# Editing a nanobody against Hsp15

The target was the ribosome-associated heat shock protein Hsp15 (HslR) from Maricaulaceae.

Target sequence: MSDDAKDNAGVRIDIWLFRARFAKSRAVAAERIASGRIRLERQGQINPVRKPAQTVQPGDFLTLPLKSGPLRIEICALGTRRGPAAEAMALYRVVDIAGP

Starting nanobody, numbered sequentially along the chain: QVQLQESGGGLVMTGGSLRLSCAVSGRTFDIITVAWFRQAPGKEREFVSGMNLFLGITYSADSVKDRFTISRDKTKNTVYLQMNSLKPEDTAVYYCAASEDHTFWYIDKESEYDYWGQGTQVTVSS

Modelled complex:
Amino acid sequence: MSDDAKDNAGVRIDIWLFRARFAKSRAVAAERIASGRIRLERQGQINPVRKPAQTVQPGDFLTLPLKSGPLRIEICALGTRRGPAAEAMALYRVVDIAGP
Amino acid sequence: QVQLQESGGGLVMTGGSLRLSCAVSGRTFDIITVAWFRQAPGKEREFVSGMNLFLGITYSADSVKDRFTISRDKTKNTVYLQMNSLKPEDTAVYYCAASEDHTFWYIDKESEYDYWGQGTQVTVSS
């Protein structure tokens, strides 16, 4: 069992997307992550995310590829489960909705 | 479970307008995305317009985006499709569909929707 050296309050992005209802399962989340269309912004650096094991933490920004255009969100909490829609919506806040 | 009931279909002249309603009942608090699909006789069902109920984000097919508007009434758990400048090509059975998930760029894919209504007929005469 790993020690607390990795306890920066992060969680795998595939788990987080599932909890936040951006994918109906971790397998679907992993598929969407592998497409490389999700961007992670941390400390001013913006990079694509391709690995489902990439961790995310509060204060990170994600850019998600909606059909209507990119959606930029700030991660506010990691959650503990895939709960009801209102619980899932509390895990993030919308920062910017890019138009078409 | 979640139930969807469409209403508002009917016969209308070319150039006219109709407003379709989709009443959502049951466990409505878990529904995140609602969309309209349509199917003309002899054709495959196609996406018309969709809305993320929590984010307020909408997307419509190119063929209707200048004429159709999706909206919702939060107090009535009802989603609307306002159809203006109707053409004979818009004649179809219109279905309401709902998902418990955000859909990303798949808002236009039938496989993303868990619940479906029975449909309402729209007929546009010349």

All structures and outcomes here were computed from models of the interface, and none was measured.

## CDR2 and the target's M89 patch

Step 1 combined F54L in the binder's CDR2 with E112R in CDR3, and ranked lower than the starting design. F54 had rested against target A85 and M89, whereas the smaller leucine reached only M89. E112 had formed a salt bridge with target R32, and reversing its charge left a backbone hydrogen bond to target K24 instead. Either loss could have mattered.

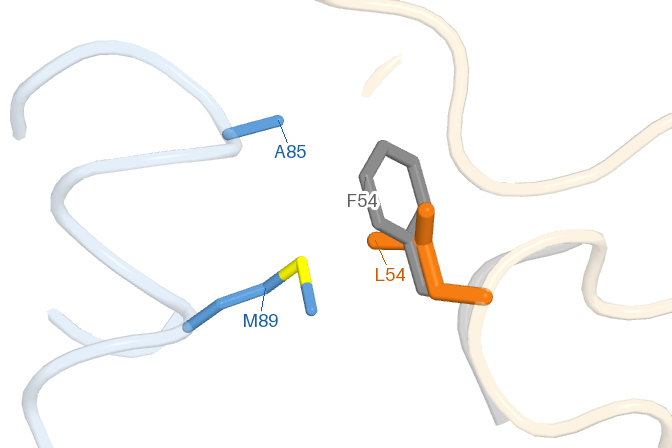
F54L beside target A85 and M89, with the old side chain gray, the new one orange and target residues blue. Dashes in these pictures mark polar contacts in a single prediction; the text goes by what most predictions agree on, which may be fewer bonds.

Step 2, L55A alone, was inferior by the score. Leucine had covered the hydrophobic side chains of target M89 and V94, which alanine was probably too short to reach. Polar contacts also shifted elsewhere, including the loss of binder D30's salt bridge to target R21. The start remained the working design.

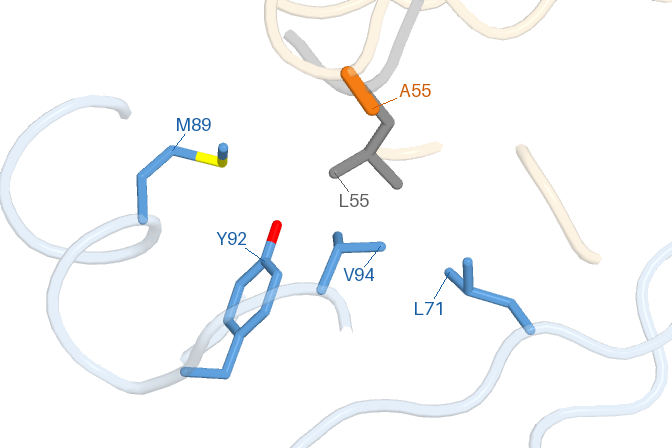
L55A with target L71, M89, Y92 and V94.

## CDR1 and CDR3 along the target's R21 loop

Step 3 introduced D30N in CDR1 and D101Y in CDR3, and was predicted to strengthen binding. N30 replaced the salt bridge to target R21 with a hydrogen bond and packing. Y101 gave up a salt bridge to target R82, but hydrogen-bonded to it and lay against R21, A23, K24 and R82. Arginine and lysine have long hydrocarbon stems, which may explain why a ring suited this basic patch. Both edits entered the working design, their individual contributions unknown.

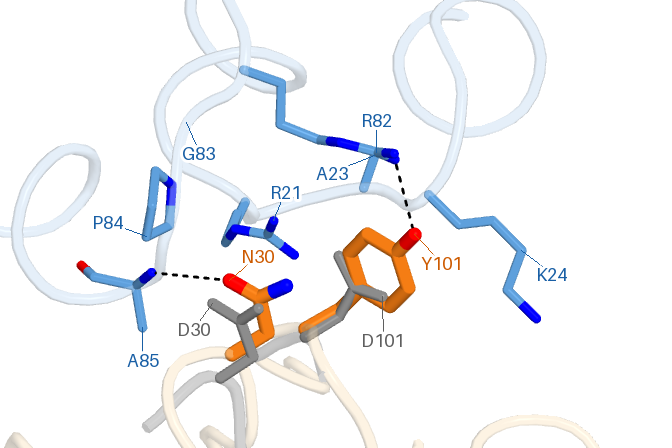
D101Y and D30N among target R21, A23, K24, R82 and A85.

In step 4, T33S, H102Q and W105E together ranked higher and were carried forward. Binder position 33 had no lasting target contact either way. Q102 kept the backbone hydrogen bond to target R21 and the contact with F22, though it lacked histidine's packing on R21 and bond to Y92 in this model. E105 turned tryptophan's packing against target R37 into a salt bridge while holding on to P65. That charge pair was a plausible source of the gain, but was never tested alone.

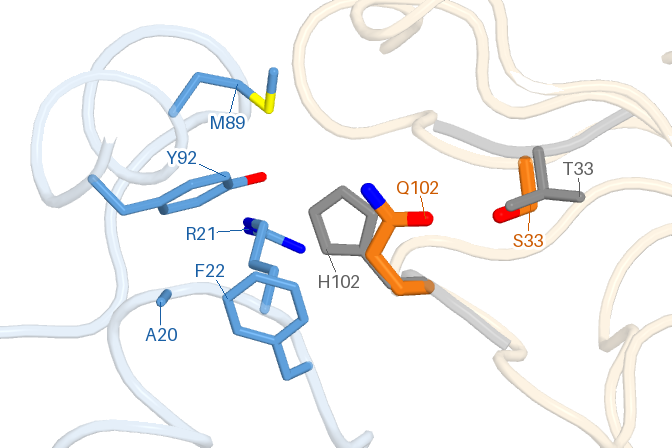
H102Q and T33S with target R21, F22, M89 and Y92.

Step 5 made E100I, F104L and I107D, all in CDR3, and was predicted to weaken binding. Isoleucine kept a backbone hydrogen bond to target R21 but lost glutamate's salt bridge there and its backbone bond to R82. L104 met target F22, L64 and L66 just as phenylalanine had. D107 still touched target K67, without forming a salt bridge. The clearest loss was at position 100, although binder F29 and N30 also shed contacts.

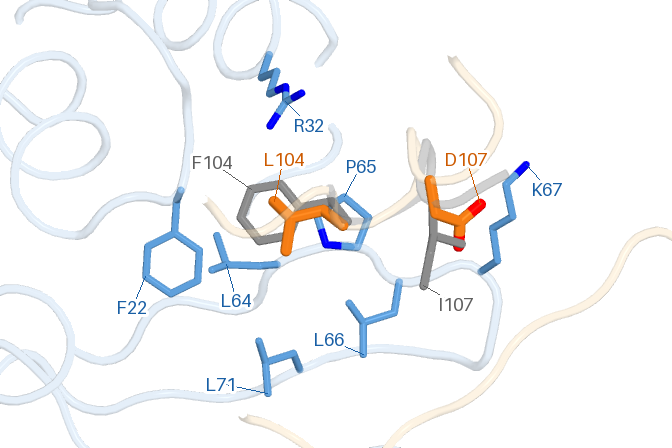
F104L and I107D near target F22, L64, L66 and K67.

## Around the target's A85 and K67

Step 6 paired F54Y with D114I and proved inferior by the score. Tyrosine preserved the packing against target A85 and M89, with no hydrogen bond seen for its added hydroxyl. Isoleucine at CDR3 position 114 could not replace aspartate's salt bridge to target K24, a possible reason for the decline.

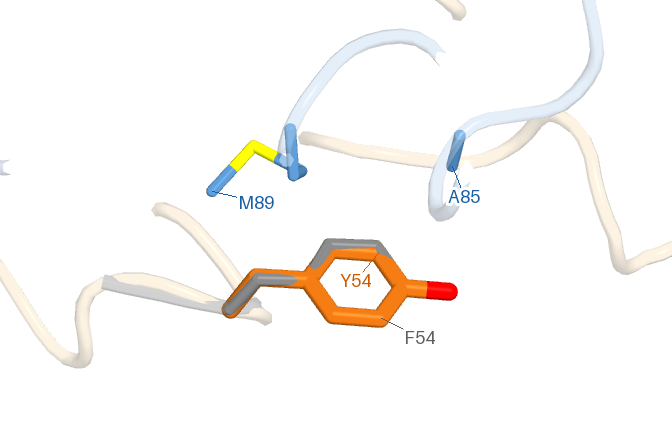
F54Y next to target A85 and M89.

Step 7, N30R with Y59P, ranked far lower. N30 had hydrogen-bonded to target R21, but arginine brought a like charge to that spot and only grazed R21 and A85. In CDR2, proline lost most of tyrosine's contact with target K67. Proline also restricts the backbone and lacks an amide hydrogen, so it may have strained the binder locally.

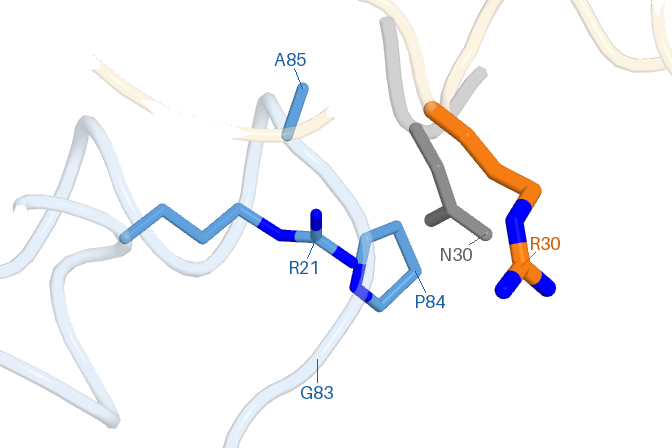
N30R with target R21, G83, P84 and A85.

Step 8 brought in N30H, T58A and F104I, and was predicted to weaken binding. H30 kept the hydrogen bond to target R21 and added packing against P84. A58 lost only a marginal contact with target S68, and I104 retained target F22, L64 and L66. These contacts did not explain the drop.

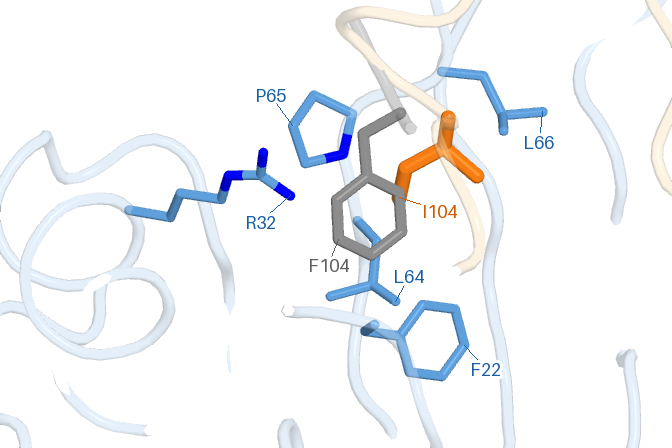
F104I among target F22, R32, L64, P65 and L66.

With F104L and D108P, step 9 ranked about level with the working design and was not adopted. L104 stayed against target F22 and L64 but traded L66 for R32. Proline removed the salt bridge from binder position 108 to target K67, while binder D62 formed one in its place. Binder E105 also switched from target R37 to R32. Gains and losses may have cancelled.

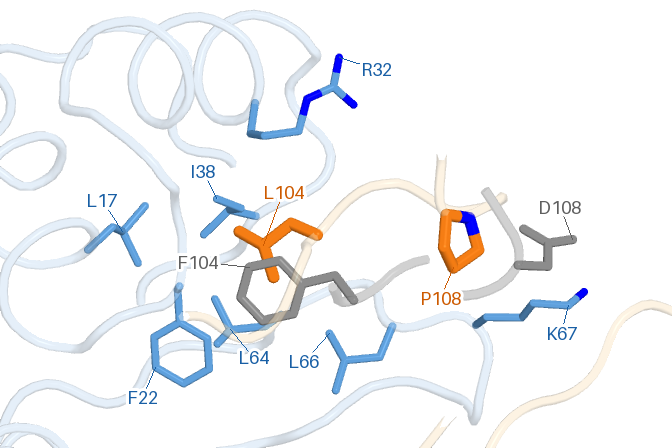
F104L and D108P with target F22, R32, L64, L66 and K67.

Step 10, Y59T plus T103E, was inferior by the score. Threonine still touched target K67, and E103 in CDR3 gained a salt bridge to target R32. However, binder D114 lost its pairing with target K24, and binder I57 came away from target I97. Here a new charge pair did not make a better interface overall.

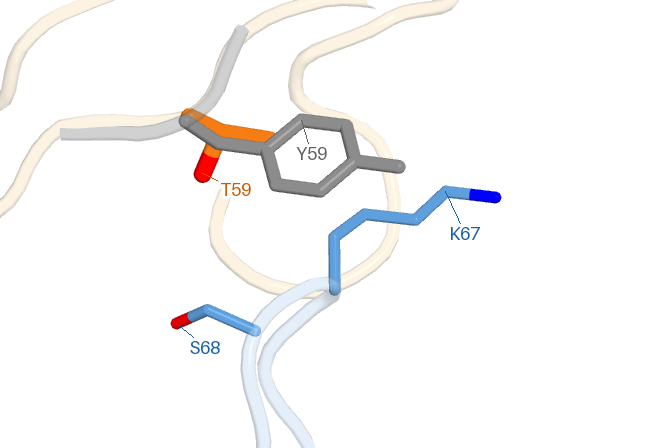
Y59T beside target K67 and S68.

## The hydrophobic strands and their edges

Step 11 combined L55F, I57N and Y106I, and was predicted to weaken binding greatly. L55 had been contacting target M89, Y92 and V94, of which phenylalanine kept only V94. Polar N57 left the hydrophobic surface of target L66, L71 and I97, and I106 lost tyrosine's contact with target R32. Losing packing in several places at once probably accounted for the size of the drop.

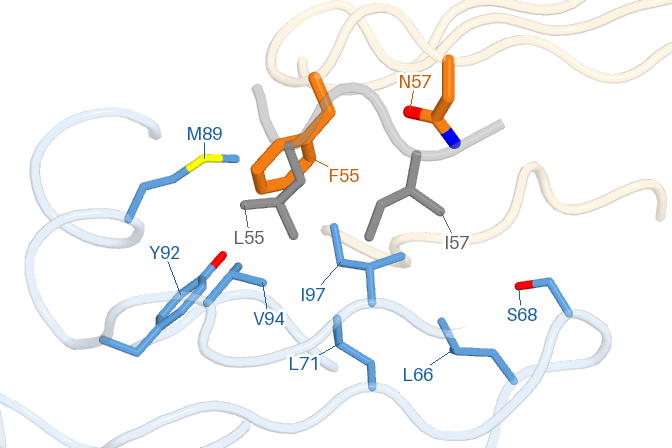
L55F and I57N with target L66, L71, M89, Y92, V94 and I97.

In step 12, Y59I, Y106V and D114E ranked lower. I59 contacted target K67 and S68, but the short V106 scarcely reached target R32. E114 lost the salt bridge to target K24 despite keeping its charge, suggesting that side-chain length mattered too.

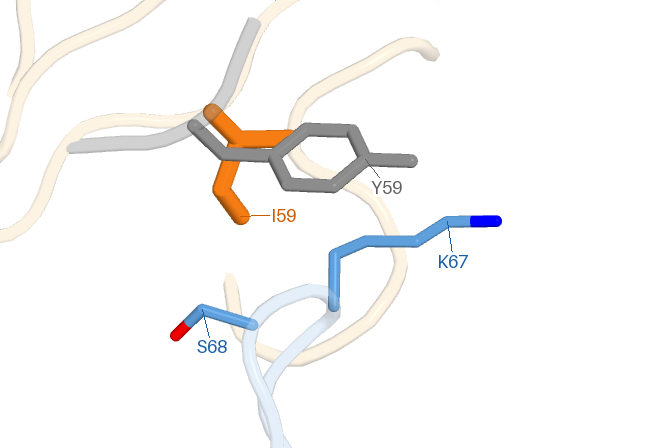
Y59I beside target K67 and S68.

## The target's F22 pocket and the CDR1 side

Step 13, F104W alone, left the ranking essentially unchanged and was not kept. Tryptophan retained target F22, L64 and L66, extended to L17, R32, I38 and P65, and hydrogen-bonded to the backbone of F22. The binder backbone there also bonded to target K67. The pocket accommodated a larger ring, but the extra contacts brought no predicted advantage.

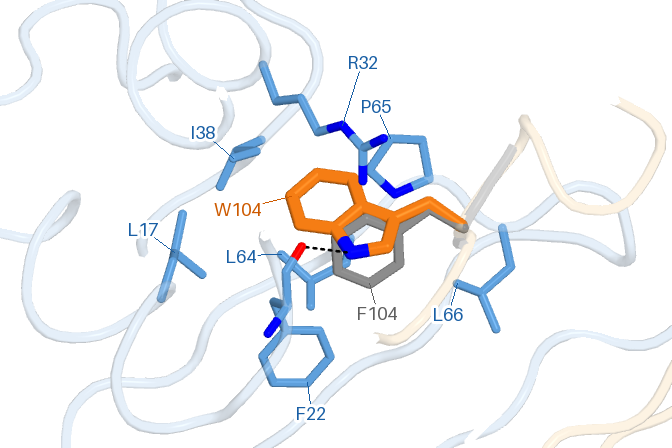
F104W among target L17, F22, R32, I38, L64, P65 and L66.

Step 14 paired F29L with E100I and was far inferior by the score. F29 in CDR1 had lain against target P84, with a backbone hydrogen bond to A85, whereas leucine only brushed A85. I100 again lacked the salt bridge to target R21 and the backbone bond to R82, and binder N30 lost hold of R21 too. The edits seemed to loosen neighboring parts of one patch.

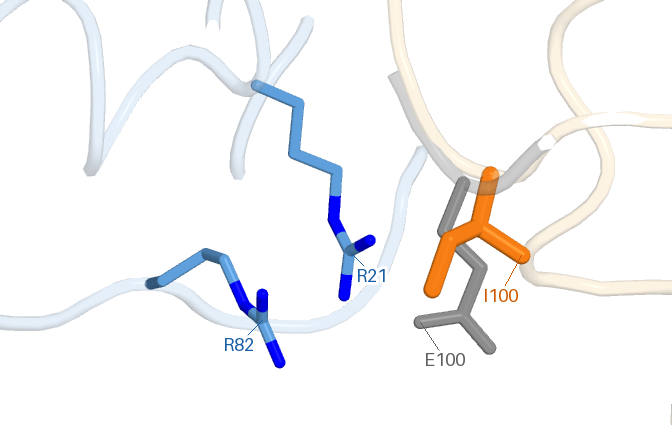
E100I with target R21 and R82.

Step 15, I31R with F104W, ranked much lower. R31 in CDR1 gained packing against target A85, A86 and M89, and W104 sat broadly as in step 13. Meanwhile binder F29 lost target P84 and A85, and binder N30 lost its hydrogen bond to target R21. Since F104W alone had been neutral, I31R was the likely cause, perhaps by displacing its neighbors.

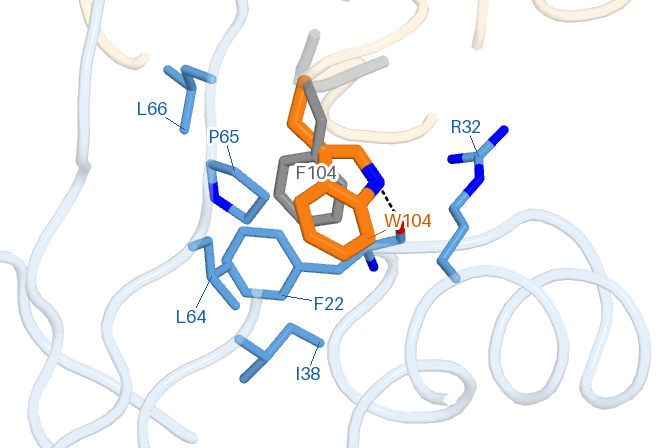
F104W with target F22, R32, I38, L64, P65 and L66.

Step 16 tested F104L alone, which was predicted to strengthen binding and became the working design. Leucine touched target F22, L64 and L66, as phenylalanine had. Its smaller, flexible side chain may have fitted more comfortably, though the contacts did not show why. In hindsight, the accompanying edits in steps 5 and 9 probably masked this benefit.

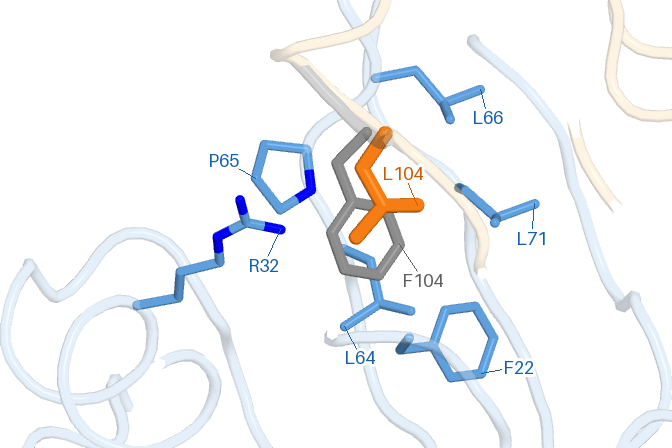
F104L among target F22, R32, L64, P65, L66 and L71.

## The whole interface

The best design came from step 16 and carried D30N, T33S, D101Y, H102Q, F104L and W105E. It ranked far higher than the start, with a confidently predicted interface.

Final sequence: QVQLQESGGGLVMTGGSLRLSCAVSGRTFNIISVAWFRQAPGKEREFVSGMNLFLGITYSADSVKDRFTISRDKTKNTVYLQMNSLKPEDTAVYYCAASEYQTLEYIDKESEYDYWGQGTQVTVSS

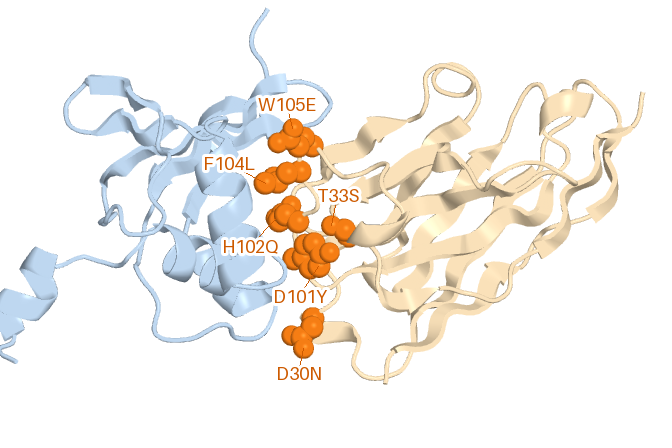
The final complex, with the target pale blue, the binder pale orange and side chains that differ from the start as orange spheres.

The predictions favored hydrophobic packing bordered by well-placed polar groups. Single edits gave the firmest evidence: leucine was preferred to alanine at binder position 55, against target M89 and V94, and to phenylalanine at 104, against target F22, L64 and L66. Grouped edits suggested keeping binder F54 on target A85 and M89, a hydrophobic I57 on target L66 and I97, and tyrosines at 59 and 106 against target K67 and R32.

Around target R21, the favored design used a neutral hydrogen-bonding N30, an acidic E100, an aromatic Y101 and the backbone of Q102, with binder F29 on target P84. Acidic binder residues E105, D108, E112 and D114 paired with target R37, K67, R32 and K24, respectively.

The predictions argued against trimming L55 to alanine and, less directly, against a polar residue at 57, isoleucine at 100, replacing D114, or arginine at 30, 31 or 112 facing this basic target. They gave no reward for extra bulk at 104, even when it added contacts.